# Reshaping a nanobody against a bacterial DUF4440 protein

The starting design was a nanobody that lay across a helical stretch of a bacterial DUF4440 domain-containing protein and reached its CDR3 loop onto the neighbouring strands.

Target: MNDDELAIRQLVETWMAATKAGDLPTVLDLMSEDVIFMTPGAEPFGKAAFAAASESMRNARIDGRSDIREIQILGDWAYLRNHIEMSATLDGGKVMRRSGYTLTILRKEPDGRWRLARDANLLTDQK

Starting nanobody: QVQLVESGGGLVQAGGSLRLSCAASGFEYGVSLMAWFRRAPGKEREFVAAINVESNKKFYTDSVKGRFTISRDHAKNTVSLQMNSLRPEDTAVYYCAAFGAQLDIPFPFGKWYWGQGTRVTVSA

Backbone model:
């Protein structure tokens, strides 16, 4: 496993752990300033909208797991195919569950760090 | 069904002010965040401001800090954007947006909903 693949695997671990801990600054540091998130049925959104939405969910208890299925590194670019299962317990006790795949484009930025540049989230509701 | 209805757009000279308003309805699990986005000609939609419905915490993109103020009317489930010291660069279609949880919604356990937009034109 080369150093770039190790770094991307560590990025995913950090993302998952920070999300479960409610550590938004850490999550934001893992994405580029021009990141674009895409979800079915909605317009794409960027980093500022991600931050605002995540803060609004700060009282939700989030759990989940990631199973990386593919990492391909192409110079300073990479793609990552990940199977994710996640749950959130909202204020009032409502539990929401999602599972499915994400496809993520990452870029190695001039500071030598990999960051999310594009993310397609294909998770769907679990009953 | 989710509805977001904007009002208050118009034509104004540089240095002037406008107040946009938006009403949200139809959210099954309530709205956690209300926001404004804008799209200038030839550009993608960009975040402008948001307010957390419960905490009243406010977020602004850097280019509008100190000039724009987002606020919420608890009685009417509405959000407003007071835009002062307007510049020609603020010319855009302004979209009301809301973030809320729904059973059919993908990650991150909620989704952005959009109004149809209201045009703001700032003349030199």
């Amino acid at each position: 496993m080369n150093d770039d693949e190790l770094a991307i695997r560590q990025l995913v671990e950090t993302w998952m752990a920070a999300t479960k801990a409610g550590d938004l600054p850490t999550v934001l540091d893992l994405m580029s300033e021009d990141v674009i998130f895409m979800t079915p049925g909605a317009e794409p959104f960027g980093k500022a909208a991600f931050a605002a939405a995540s803060e609004s969910m700060r009282n939700a208890r989030i759990d989940g797991r990631s199973d990386i299925r593919e990492i391909q590194i192409l110079g300073d670019w990479a793609y990552l195919r990940n199977h994710i299962e996640m749950s959130a317990t909202l204020d009032g006790g409502k539990v929401m569950r999602r599972s499915g795949y994400t496809l993520t484009i990452l870029r190695k930025e001039p500071d030598g760090r990999w960051r999310l540049a594009r993310d397609a989230n294909l998770l769907t509701d679990q009953k | 069904q989710v509805q977001l209805v904007e009002s208050g757009g118009g034509l104004v000279q540089a240095g002037g002010s406008l107040r946009l308003s938006c009403a949200a309805s139809g959210f099954e699990y309530g709205v956690s965040l209300m926001a404004w986005f804008r799209r200038a000609p030839g550009k993608e939609r960009e975040f402008v401001a948001a307010i957390n419905v419960e905490s009243n915490k406010k977020f602004y993109t850097d280019s509008v800090k100190g000039r724009f103020t987002i606020s919420r009317d608890h009685a009417k489930n509405t959000v407003s954007l007071q835009m002062n010291s307007l510049r020609p660069e603020d010319t855009a279609v302004y979209y009301c947006a809301a973030f809320g949880a729904q059973l059919d919604i993908p990650f991150p356990f909620g989704k952005w909903y959009w109004g149809q937009g209201t045009r703001v034109t700032v003349s030199a």

Numbering runs sequentially along each chain, without an antibody scheme. The nanobody's L33, F37, F47, F59, F99 and W112 covered the target's helical stretch from A48 to M57, a surface rich in alanine. Its S32 and N52 hydrogen-bonded to target S56 and E55, respectively. In CDR3, F109 rested on the strands around target M86, A88 and M96.

All structures here were generated by a model, and the effects on binding were predicted from them rather than measured. Each mutant was built from the running best and compared with it.

## S55→Y + P106→D

This pair was predicted to be neutral. In CDR2, Y55 leaned on target R58, which the serine had only grazed, and hydrogen-bonded to target N59. Binder K57 also gained a salt bridge to target E55, while D106 stayed as peripheral as the proline had been. The added contacts brought no net advantage, and the starting design was kept.

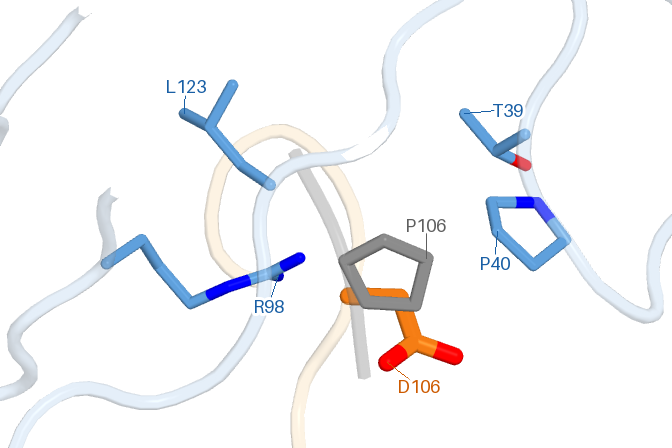
P106→D, with the old side chain in gray, the new one in orange, and target T39, P40, R98 and L123 in blue. The close-ups each come from a single predicted structure, whose polar contacts are dashed; the text counts only contacts that most of the models share.

## S32→N + D104→M

These substitutions were predicted to be harmless but no improvement, so neither was kept. N32 hydrogen-bonded to the backbone of target S56, the residue that serine had already engaged. M104 gained a backbone hydrogen bond to target R98 where aspartate had lacked a lasting partner, and binder F107 reached target W15.

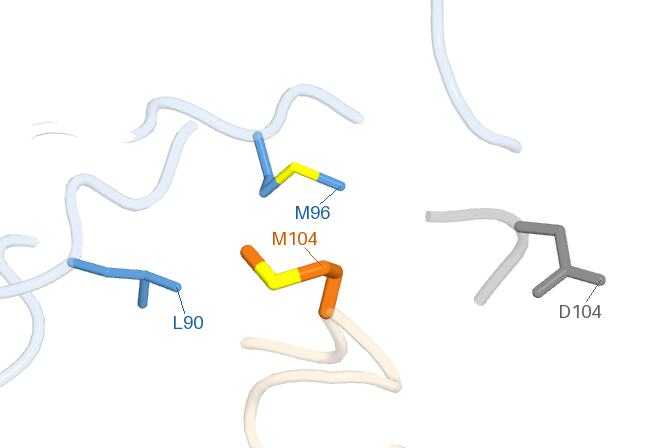
D104→M near target L90 and M96, with the old binder superimposed on the new pose.

## L33→Y + A101→W + F107→W + W112→I

Together, these were predicted to be highly deleterious, and the mutant could not be placed reliably on the target. All four original residues had made nonpolar contacts: L33 with target A52 and S56, A101 with M96, F107 with M86, and W112 with F45, A49 and A53. Enlarging three while shrinking the fourth may have spoiled the fit.

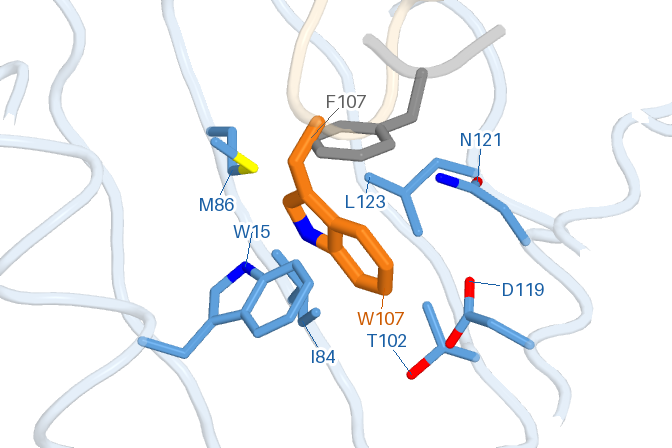
F107→W overlaid on the earlier pose, among target W15, I84, M86, N121 and L123.

## Y29→D + K57→N + P106→Y + F107→S

The net effect was predicted to be neutral. D29 lost the tyrosine's hold on target K94, and S107 gave up the ring's contact with target M86. In exchange, Y106 met target P40 and made a backbone hydrogen bond to R98, while N57 hydrogen-bonded to target E55. Gains and losses plausibly cancelled, and the start remained the running best.

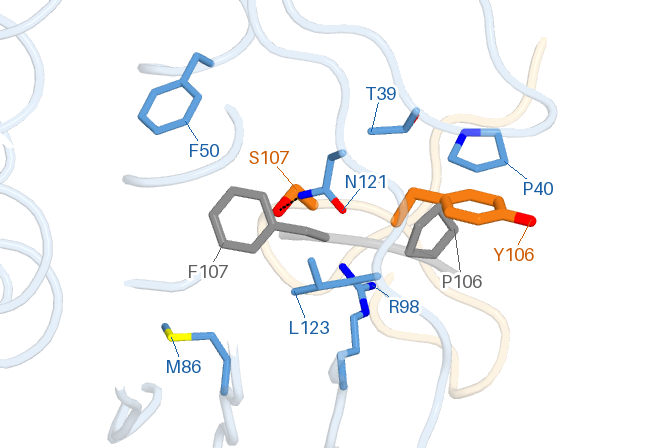
F107→S + P106→Y beside target T39, P40, M86 and R98.

## P106→L + W112→R

This mutant was predicted to be beneficial and became the running best. Leucine settled against target R98 and L123, which proline had only brushed, probably helped by its longer nonpolar reach. R112 kept none of the tryptophan's steady contacts.

The whole pose shifted, too. Binder R39 and E54 formed salt bridges with target E43 and R58, respectively, while binder L33, F37 and F99 lost some packing on the helical stretch. The gain could have come from either substitution or from the rearrangement as a whole.

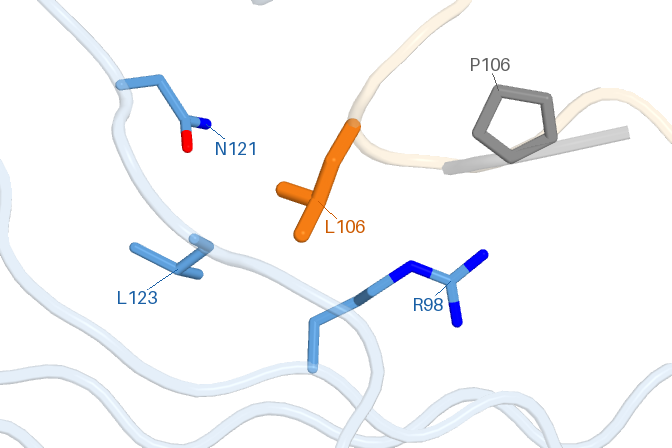
P106→L near target R98, N121 and L123, with the old binder superimposed on the new pose.

## F107→Y + P108→G

Changing these neighbours was predicted to be very harmful, and left no trustworthy pose. In the running best, F107 lay against target T39, P40 and R98, and P108 against target F45 and A53. Glycine removes both proline's packing surface and its restraint on the backbone, which may have loosened CDR3.

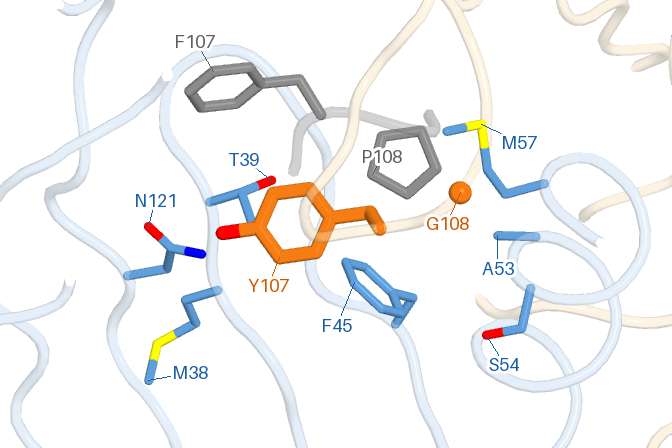
F107→Y + P108→G overlaid on the earlier pose, near target T39, F45, A53 and M57.

## L103→F + D104→P + L106→G + G110→A

This CDR3 rewrite was predicted to be strongly deleterious. It removed D104's salt bridge to target R98 and L106's packing against R98 and L123, and enlarged L103 beside target S56. No convincing complex emerged, so lost contacts and an altered loop shape are only possible explanations.

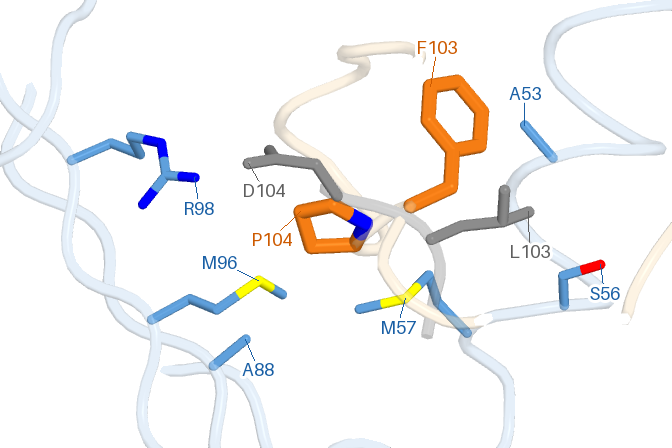
L103→F + D104→P overlaid on the earlier pose, near target S56, M57, M96 and R98.

## Q102→I + F107→W

The pair was predicted to be severely harmful, with the nanobody's placement left uncertain. Q102 had rested on target L90, and F107 on target T39, P40 and R98. Tryptophan at 107 had now appeared in two poor mutants, hinting that it was too bulky, though other substitutions accompanied it both times.

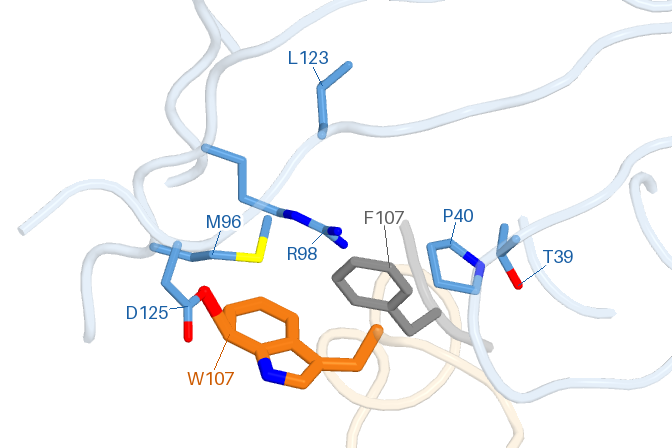
F107→W beside target T39, P40, R98 and L123.

## E54→M + K57→R + F59→E + L106→D

These four were predicted to be highly deleterious and yielded no dependable pose. Methionine could not keep E54's salt bridge to target R58. Acids also replaced two packing residues: F59, on target A51, A52 and E55, and L106, on target R98 and L123. A glutamate facing alanines and another glutamate was probably a poor match.

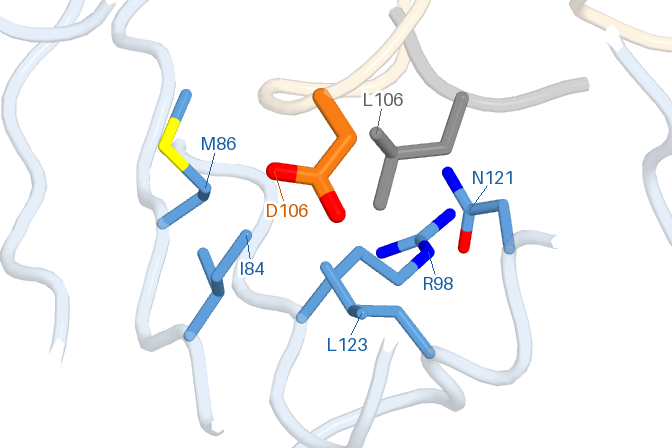
L106→D overlaid on the earlier pose, near target M86, R98 and L123.

## S32→R + S55→Q + K57→Y + F59→M

This set was predicted to be very harmful, and its position on the target was unresolved. Binder S55, K57 and F59 had all converged on target E55, the serine through a hydrogen bond and the others through packing. Replacing them at once may have dismantled that cluster, while R32 added bulk near target S56.

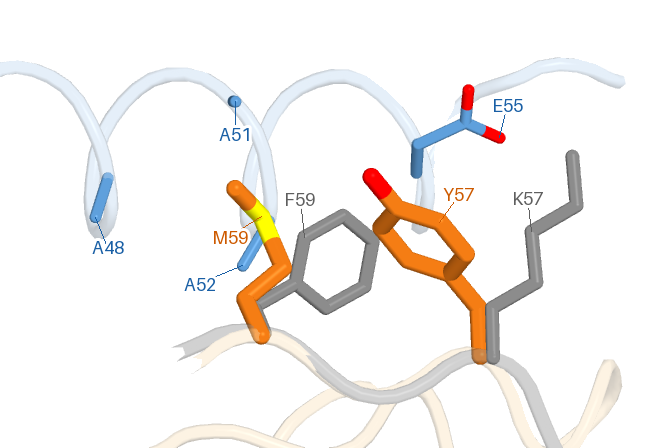
F59→M + K57→Y facing target A48, A51, A52 and E55.

## S32→N + Q102→E

The combination was predicted to be helpful, and both substitutions joined the running best. The contacts did not explain why. N32 only skimmed target S56, as serine had, and E102 lost the glutamine's packing on target L90 without finding a steady replacement.

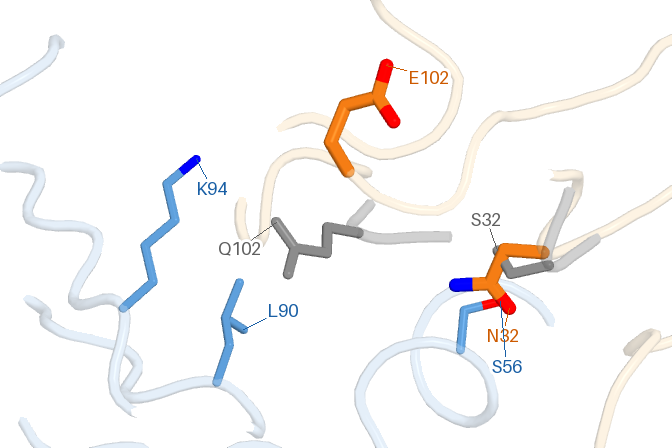
Q102→E + S32→N with target S56, L90 and K94.

## E28→T + A101→P + D104→M + F107→Y

This mutant was predicted to be beneficial, and all four substitutions were carried forward. D104 had formed a salt bridge with target R98, but also sat near the like charge of target D125. M104 instead lay on target A53 and M57, a nonpolar patch suited to its flexible, greasy side chain.

Y107 gave up most of the phenylalanine's contacts, P101 lightly touched target S56 and M57, and T28 had no steady partner. Elsewhere, binder N32 and N52 gained hydrogen bonds to the target backbone and E102 reached target L90, while E54 lost its salt bridge. The move to nonpolar packing at 104 is a plausible contributor, but it was not isolated, and M104 had earlier been part of a neutral pair.

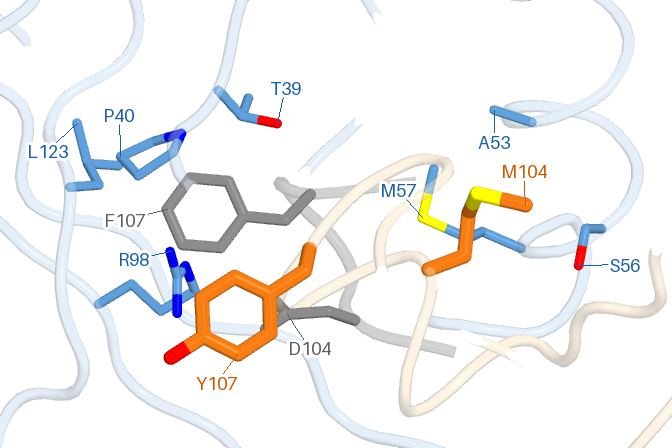
F107→Y + D104→M among target T39, P40, A53, M57 and R98.

## P101→R + L106→D

Adding these charges was predicted to be strongly deleterious. Neither new residue held on to the target, whereas L106 had by now come to rest on target M96. Binder E102 also lost its contact with target L90 and the salt bridge it had formed with K94. Losing a rigid proline and a nonpolar contact may have unsettled the loop. D106 had been tolerated in the starting design, where that position had little packing to lose.

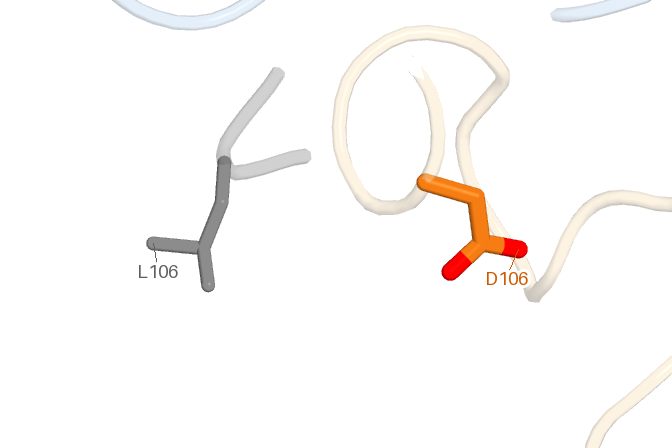
L106→D, with the old binder superimposed on the new pose and no target residue near enough to draw.

## F59→R + K111→N

These two were predicted to be very harmful, and no reliable complex was found. K111 had merely brushed target G41, whereas F59 had covered target A51, A52 and E55. That makes the lost ring the likelier cause, even though arginine could in principle have paired with target E55.

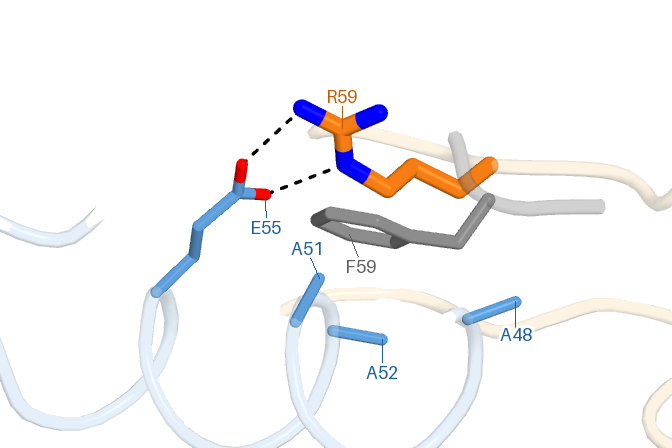
F59→R facing target A48, A51, A52 and E55.

## F59→Y + G100→A

Though chemically modest, this pair was predicted to be highly deleterious and gave no credible pose. Tyrosine added a hydroxyl to the ring lying on the target helix, and alanine added a methyl where glycine had just reached target S56. Either site may have lacked room, or the loop may have needed glycine's backbone freedom.

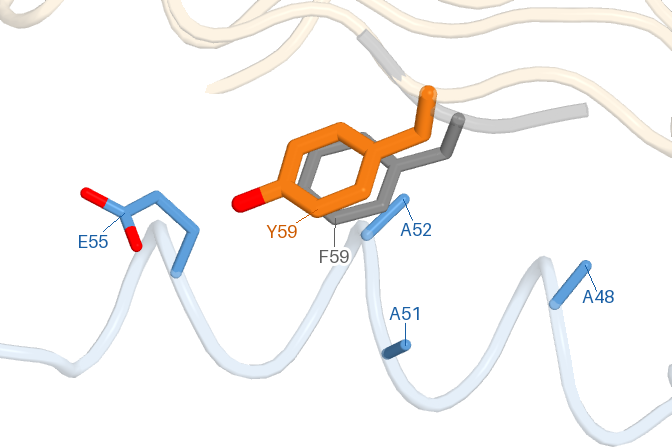
F59→Y beside target A48, A51, A52 and E55.

## L33→N + G100→L + E102→Y + K111→T

The mutant was predicted to be severely harmful and could not be positioned with confidence. Polar asparagine replaced the leucine covering target A52 and S56. Tyrosine removed the charge through which E102, nestled among target L90, K94 and M96, had paired with the lysine. Either loss could have mattered, as could the added bulk at binder position 100.

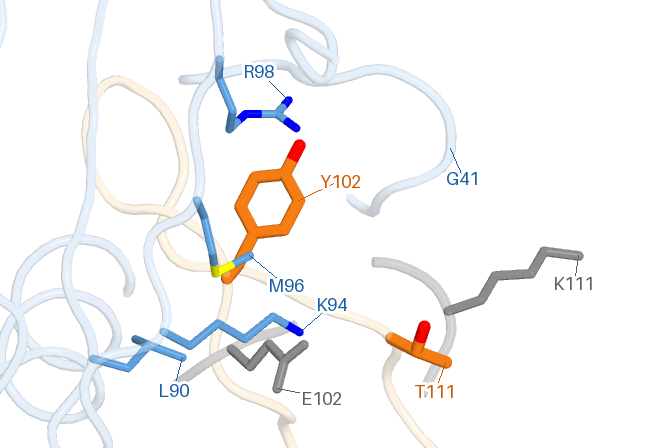
E102→Y + K111→T overlaid on the earlier pose, near target G41, L90, K94 and M96.

## N32→L + K57→H + I105→L + G110→H

Taken together, these were predicted to be strongly deleterious. L105 kept the isoleucine's contacts, adding target L90 and a backbone hydrogen bond to R98, and H110 leaned on target G41. However, L32 lost the hydrogen bonds to target S56, H57 traded a salt bridge with target E55 for a hydrogen bond, and binder E102 slipped off L90. The extra packing apparently could not repay those losses.

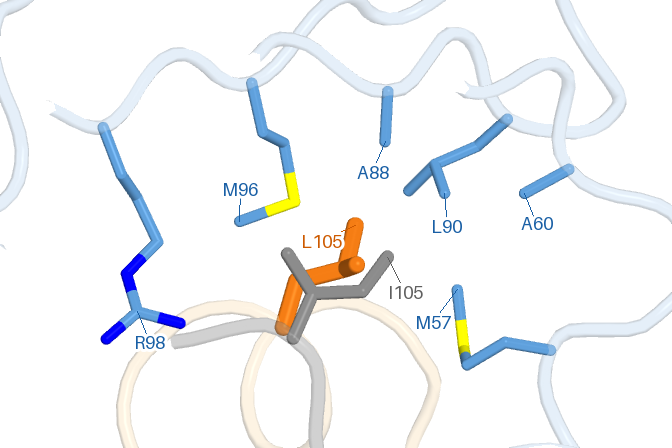
I105→L among target M57, A88, L90, M96 and R98.

## The final design

The best design overall came from the E28→T + A101→P + D104→M + F107→Y mutant, which also inherited P106→L + W112→R and S32→N + Q102→E. It was predicted to be far better than the start, with a confidently modelled interface.

Final nanobody: QVQLVESGGGLVQAGGSLRLSCAASGFTYGVNLMAWFRRAPGKEREFVAAINVESNKKFYTDSVKGRFTISRDHAKNTVSLQMNSLRPEDTAVYYCAAFGPELMILYPFGKRYWGQGTRVTVSA

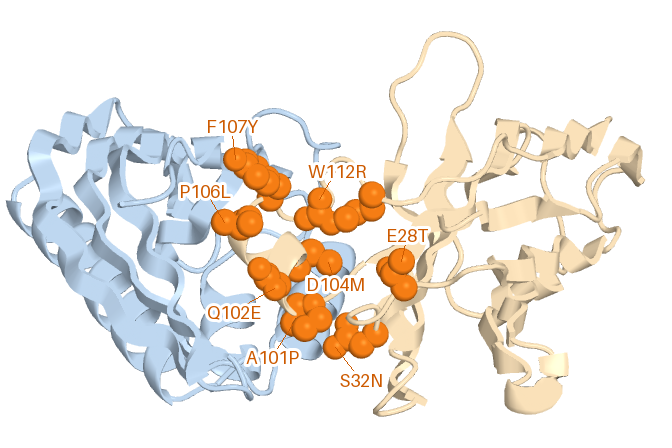
The final complex, with the target in pale blue, the binder in pale orange, and side chains that differ from the start as orange spheres.

## What this target wants from a binder

The predictions favor nonpolar cover for the target's alanine-rich helical face and nearby F45, supplied by binder L33, F47, F59, P108 and F109. They also favor flexible or branched hydrophobic side chains at binder positions 104 to 106, over target A53, M57, A88 and M96.

Around that core, they favor matched polar partners: a small hydrogen-bonding residue at binder position 32 for target S56, binder N52, S55 and K57 around target E55, and a glutamate at 102 beside target K94.

Because the substitutions came in groups, the warnings are tentative. Every mutant that replaced binder F59, L33 or G100, or put tryptophan at 107, fared far worse, as did those that swapped P108 or L106 for glycine, or L106 for aspartate. Extra contacts alone were no guarantee of progress, and the predictions favor adding packing while keeping the polar bonds to target E55 and S56 intact.